The target is a dinitrogenase iron-molybdenum cofactor biosynthesis domain-containing protein from Methanobacteriaceae.

Target sequence: MKIAVASSDQINTDHFGRARGFAIYQWNGDEVEFIEYMENNINPEEKHQWQEGLNILGDCEVIIASQAGMKAKYGIKKANLKLVEDEGTIEEVLERFIKHEKFMSKL

Starting binder sequence: QELELSAAEKKIVRKGMIAFYRKLNAAVEEELEEEEEEYESEFSWYYNPRAVLRVHEYLLNVILARRAAAQ

Predicted structure:
Amino acid sequence: MKIAVASSDQINTDHFGRARGFAIYQWNGDEVEFIEYMENNINPEEKHQWQEGLNILGDCEVIIASQAGMKAKYGIKKANLKLVEDEGTIEEVLERFIKHEKFMSKL
Amino acid sequence: QELELSAAEKKIVRKGMIAFYRKLNAAVEEELEEEEEEYESEFSWYYNPRAVLRVHEYLLNVILARRAAAQ
């Protein structure tokens, strides 16, 4: 499972539509491994560029972002992606994601 | 979590999680002004982990209370 974390500084999560890029992780059911940082081809002075972010996420299954606007949420849902809205460092949000997924896997 | 759940207890927790997700996703889908769609799994397309982790703790406490009442 590939996880894309919206981030501009590669330390903290960021807004899906404004992030400079996405930190890509591989999750094997137990731990995550950093793969790459993919830069988003957006103009940081413009708004509502969530479509460009969505286009670069190819084979990702999960998006983690501090927030996403309603139009972006609609696009993510229609693309059959999972959206996890969470704020914090990338490490913190990944830890919470893993904790939830492991809890559910035991049911 | 080190708490071992019986099959019956897992069913209770799964039902609680499904109910929570339905409420959460219904609110977002209403704001999107779209038709309702059936989801294939117990896990939704959208969630907030901080709220969900609190629901985990709540449901586990429900299980512990049921065990105490059965003694």

All structures here are computer models, and all binding effects are predicted from them rather than measured.

## Round 1

The edit Trp45Phe leaves computed binding essentially unchanged, so the starting design remains the template, the best design so far. Both loop side chains rest against target Lys73 and Lys77, and the backbone stays hydrogen-bonded to target Leu83. The smaller ring appears sufficient to cover the lysines' hydrocarbon stems.

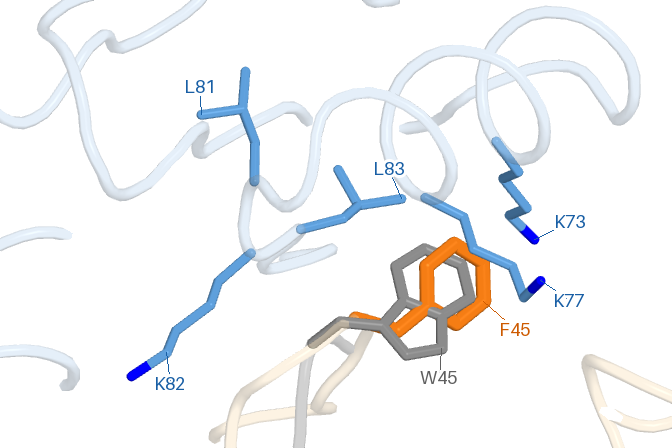
Trp45Phe near target Lys73, Lys77 and Leu83, with the old side chain gray, the new one orange and target residues blue. Only one of the repeated predictions is pictured each time, with dashes for its possible hydrogen bonds; the description keeps to bonds found in a majority of the models.

## Round 2

With Trp45Phe, Tyr47Leu and His56Glu together, the binder is predicted to bind more tightly and becomes the template. Phe45 adds contact with target Leu83. Leu47 trades target Lys82 for the hydrophobic Phe97, keeping its contacts with Val84 and His100 and its backbone bonds to Leu83 and Glu85. In helix 2, Glu56 preserves a hydrogen bond to target His100. Since Trp45Phe alone is neutral, the gain probably needs at least one of the other edits.

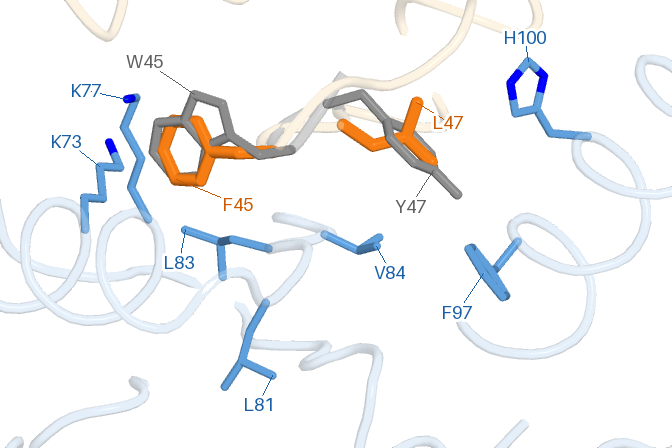
Tyr47Leu and Trp45Phe beside target Lys73, Lys77, Leu83, Val84, Phe97 and His100.

## Round 3

Glu29Gln, Tyr46Ala and Glu56Asp send computed binding sharply down. The variant cannot be placed reliably on the target, so any explanation rests on the template. There, Glu29 forms a salt bridge with target Lys77, Tyr46 lies against target Leu83 and hydrogen-bonds to Glu85, and Glu56 bonds to target His100. Losing the charge, the ring or the reach could each matter.

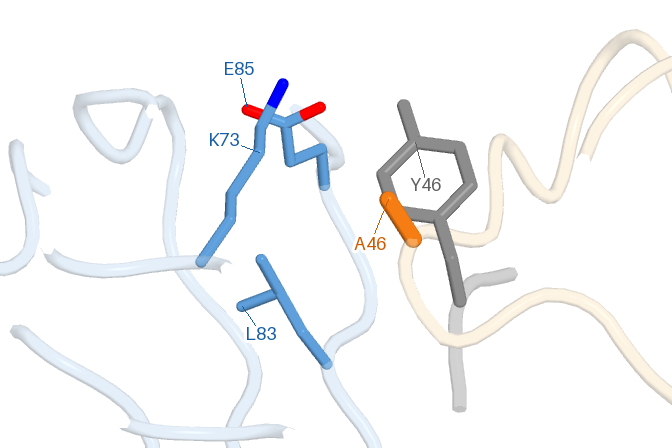
Tyr46Ala with target Lys73, Leu83 and Glu85.

## Round 4

The variant carrying Leu32Asp, Phe45Glu and Arg50Lys is predicted to bind more weakly. Asp32, in helix 1, gives up leucine's hydrophobic contact with target Met70 and Tyr74. Glu45 gains a salt bridge to target Lys77 but loses the ring's packing. Lys50 lacks arginine's bonds to target Asp86 and the Glu87 backbone, yet remains near the like-charged Arg96. The new salt bridge apparently cannot offset these losses.

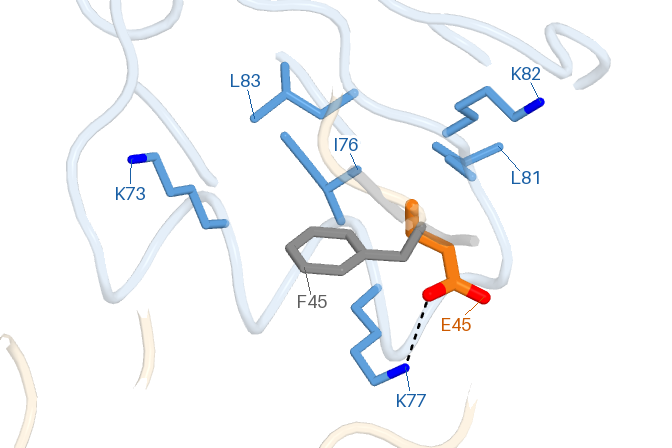
Phe45Glu among target Lys73, Ile76, Lys77 and Leu83.

## Round 5

Computed binding falls steeply with Leu32Thr, Phe45Leu and Leu53Gln, and the modelled placement is uncertain. In the template, Leu32 covers target Met70 and Tyr74, Phe45 covers Lys73, Lys77 and Leu83, and Leu53 lies along Arg96, Lys99 and His100. Smaller or more polar replacements plausibly weaken these separate patches at once.

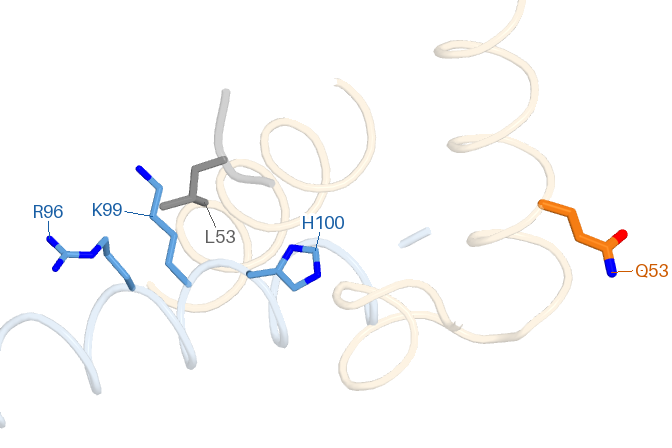
Leu53Gln near target Arg96, Lys99 and His100, with the variant overlaid on the template's pose.

## Round 6

Arg14Ala makes little difference to computed binding and is not kept. Alanine still touches the target's terminal Leu107 from helix 1 but cannot hydrogen-bond to its backbone as arginine does. That bond seems dispensable, although a regained contact between binder Met17 and target Phe103 may compensate.

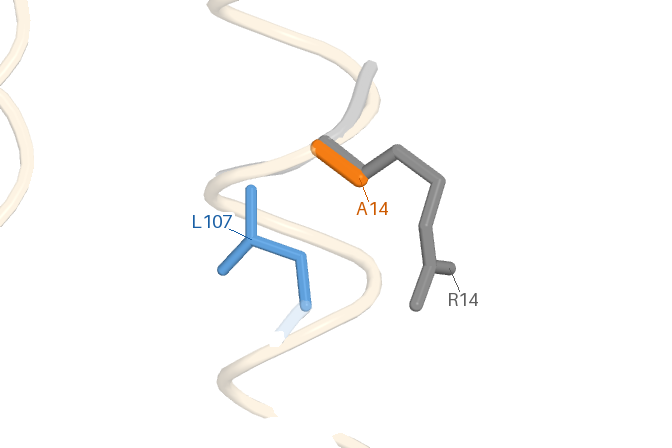
Arg14Ala next to target Leu107.

## Round 7

Val13Thr, Glu37Arg and Val52Tyr yield a design predicted to bind much more weakly, with no dependable binding geometry. In the template, Val13 meets target Phe103 and Leu107, Glu37 grazes target Lys77, and Val52 sits against target His100. A hydroxyl in a hydrophobic patch, a positive charge near lysine and a bulky ring at a close contact are all possible causes.

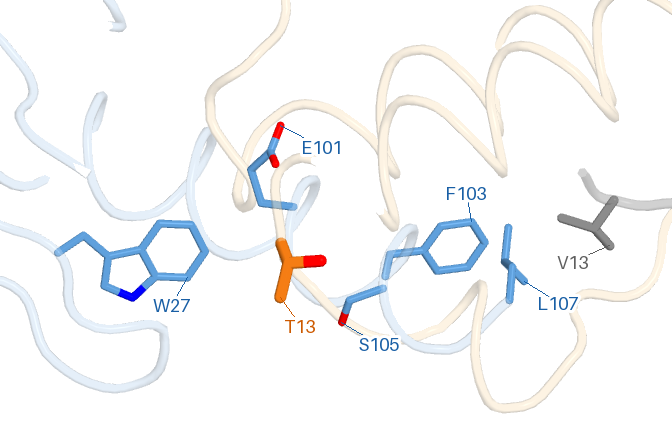
Val13Thr near target Phe103 and Leu107, with the variant superimposed on the template's pose.

## Round 8

Computed binding goes down with Gln1Val. Neither residue makes lasting contact with the target from the binder's N-terminus, and binder Met17 even regains target Phe103. The contacts do not explain this result.

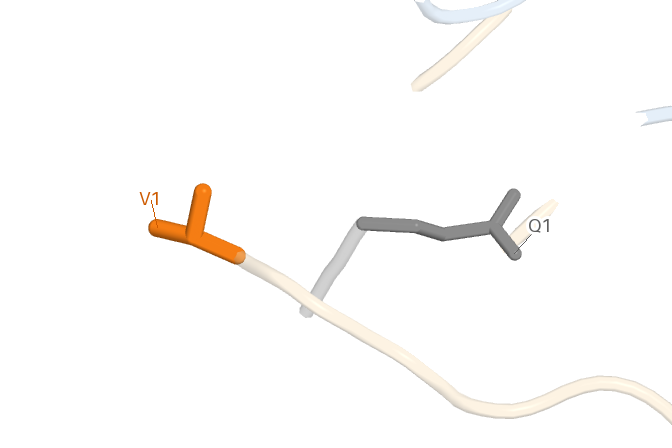
Gln1Val, with the old binder overlaid on the new pose and no target residue near enough to draw.

## Round 9

Leu60Ala alone produces a large drop in computed binding. Leucine reaches from helix 2 to target Phe103, whereas alanine falls short, and binder Leu53 also loses touch with target His100. Leu60 therefore appears to be a hydrophobic anchor that also helps seat its helix.

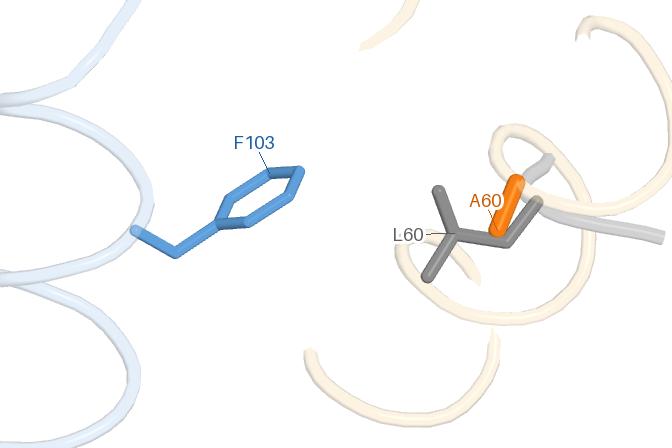
Leu60Ala opposite target Phe103.

## Round 10

After Tyr21Phe, Glu31Asp and Leu47Ile, computed binding holds about level, and the template stays. Phe21 loses the hydrogen bond to target His100 but still touches it and adds Met104. The shorter Asp31 only brushes target Met70. Ile47 keeps its backbone bonds while shifting from target Val84, Phe97 and His100 to Lys82. These changes may be individually mild or may cancel out.

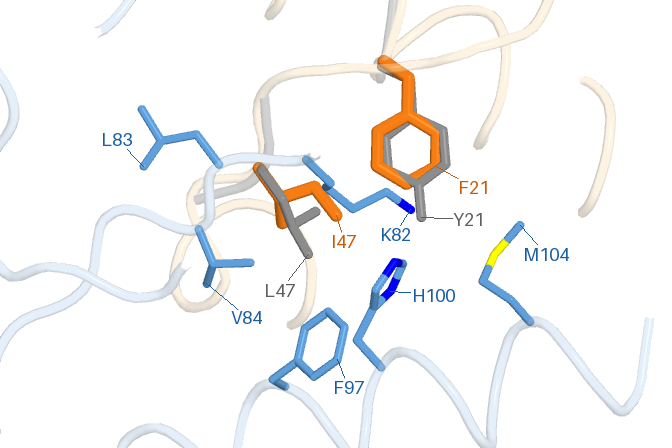
Leu47Ile and Tyr21Phe with target Lys82, Val84, Phe97, His100 and Met104.

## Round 11

Glu35Asp, Phe43Asn and Val52Ala raise computed binding, and all are carried forward. Loop positions 35 and 43 have no persistent target contact before or after, while Ala52 touches target His100 as valine does. A smaller side chain might let helix 2 settle better, but the contacts neither explain the gain nor single out an edit.

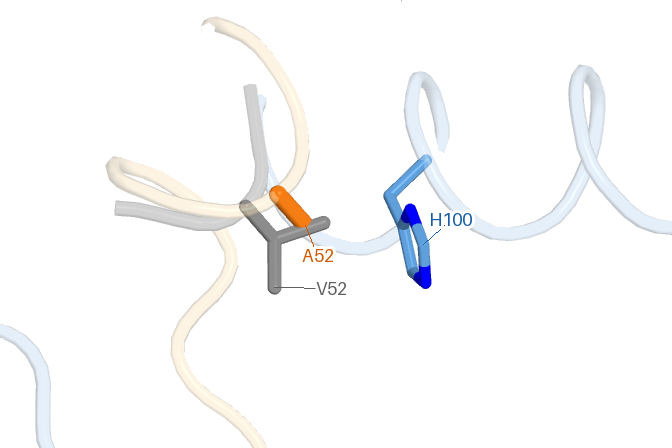
Val52Ala beside target His100.

## Round 12

With Leu32Ile, the binder is predicted to bind about as tightly as the template, which is retained. Isoleucine keeps leucine's contacts with target Met70 and Tyr74, suggesting that this patch accepts either shape of a medium-sized hydrophobic side chain.

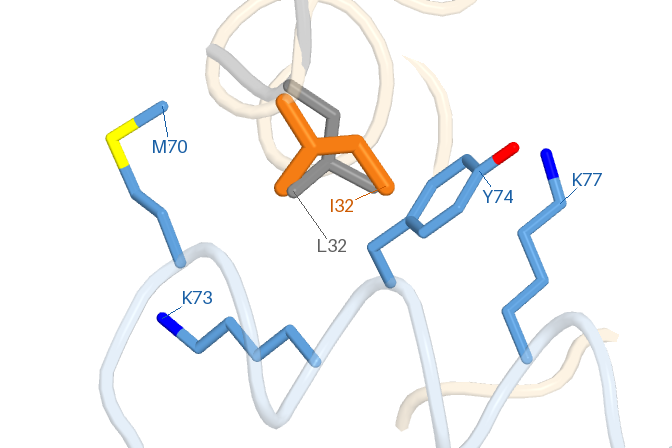
Leu32Ile facing target Met70 and Tyr74.

## Round 13

The Asn48Asp variant is predicted to bind more tightly and takes over as the template. Asparagine has no stable target contact, and aspartate only skims the like-charged target Glu85, which does not account for the gain. Because position 48 immediately precedes helix 2, aspartate may instead stabilize the start of that helix.

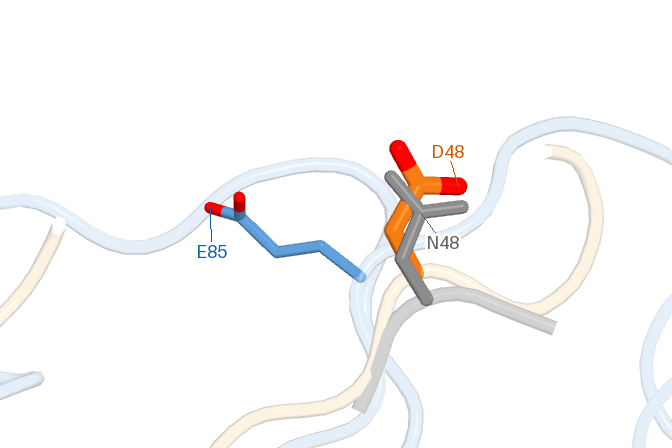
Asn48Asp near target Glu85.

## Round 14

Met17Arg, Leu32Phe and Glu56Asp lower computed binding substantially. Arg17 adds a hydrogen bond to target His100 but brings charge to the hydrophobic Phe103 and Met104. Phe32 extends its contacts to target Lys73 and Lys77, and Asp56 still bonds to target His100. Meanwhile, binder Leu60 loses target Phe103, and binder Lys10 loses its bond to the target Lys106 backbone. The added contacts may come at the cost of displacing existing anchors.

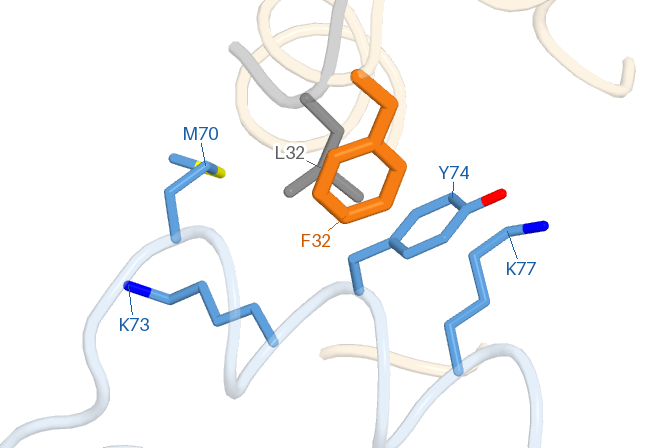
Leu32Phe against target Met70, Lys73, Tyr74 and Lys77.

## Round 15

Combining Tyr21Lys, Phe45Met and Glu56Gln gives a binder predicted to bind far more weakly. Lys21 still bonds to target His100 but places positive charge near Lys82. Met45 only grazes target Lys82 and Leu83, losing both the ring's packing and the backbone bond. Gln56 no longer hydrogen-bonds to target His100. Repulsion and a loosened loop are likely contributors.

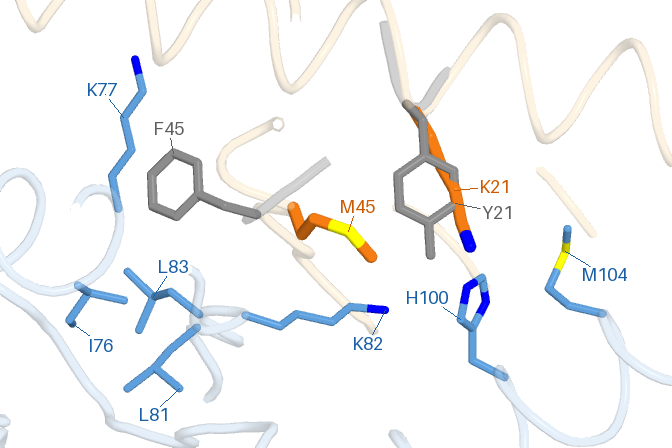
Phe45Met and Tyr21Lys with target Lys77, Lys82, Leu83, His100 and Met104.

## Round 16

Under Glu38Asp, Leu53Met and Glu56Lys, computed binding goes down and the template stands. The shorter Asp38 drops a salt bridge to target Lys77. Met53 loses leucine's contacts with target Arg96, Lys99 and His100, while Lys56 keeps target Phe103 but loses His100. Binder Pro49 and Ala52 also lose contacts, suggesting that helix 2 sits less snugly.

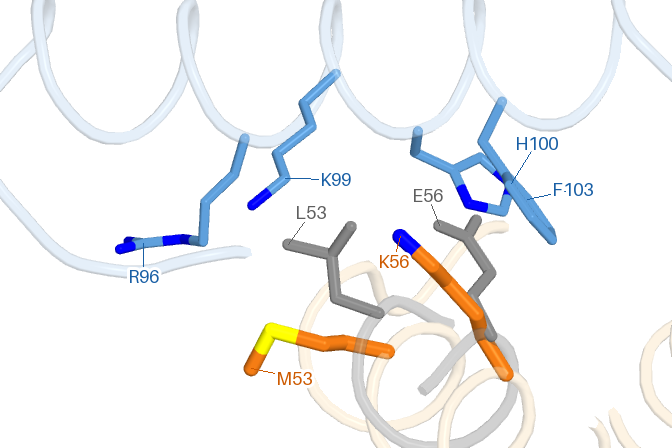
Glu56Lys and Leu53Met alongside target Arg96, Lys99, His100 and Phe103.

## What the predictions favor

The best design comes from round 13 and carries Glu35Asp, Phe43Asn, Trp45Phe, Tyr47Leu, Asn48Asp, Val52Ala and His56Glu. It is predicted to bind much more tightly than the starting binder, with a confidently modelled interface.

Final binder sequence: QELELSAAEKKIVRKGMIAFYRKLNAAVEEELEEDEEEYESENSFYLDPRAALRVEEYLLNVILARRAAAQ

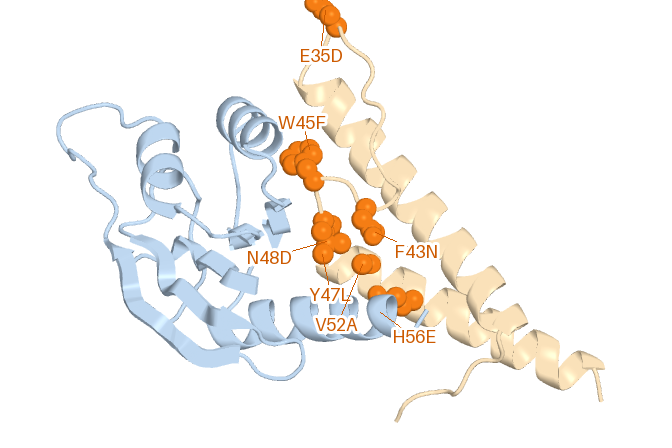
The final complex, with the target pale blue, the binder pale orange and side chains that differ from the start as orange spheres.

The predictions favor hydrophobic cover around target Phe103, most clearly from binder Leu60, supported by Val13 and Met17. They also favor a loop whose backbone pairs with target Leu83 and Glu85, with an aromatic ring at binder position 45, tyrosine at 46, leucine or isoleucine at 47, and aspartate at 48.

Around target His100, the best-ranked designs use a ring at binder position 21, alanine at 52, leucine at 53 and a hydrogen-bonding glutamate at 56. Leucine or isoleucine at binder position 32 suits target Met70 and Tyr74. Binder Glu34 and Glu38 complement target Lys77, and binder Arg50 pairs with target Asp86.

The clearest change to avoid is shortening Leu60 to alanine. Polar or charged replacements for hydrophobic contacts, loss of the ring at 45, added bulk at 32 or 52, and positive charge near the target's lysines also accompany weaker predicted binding, though that evidence comes from combined edits.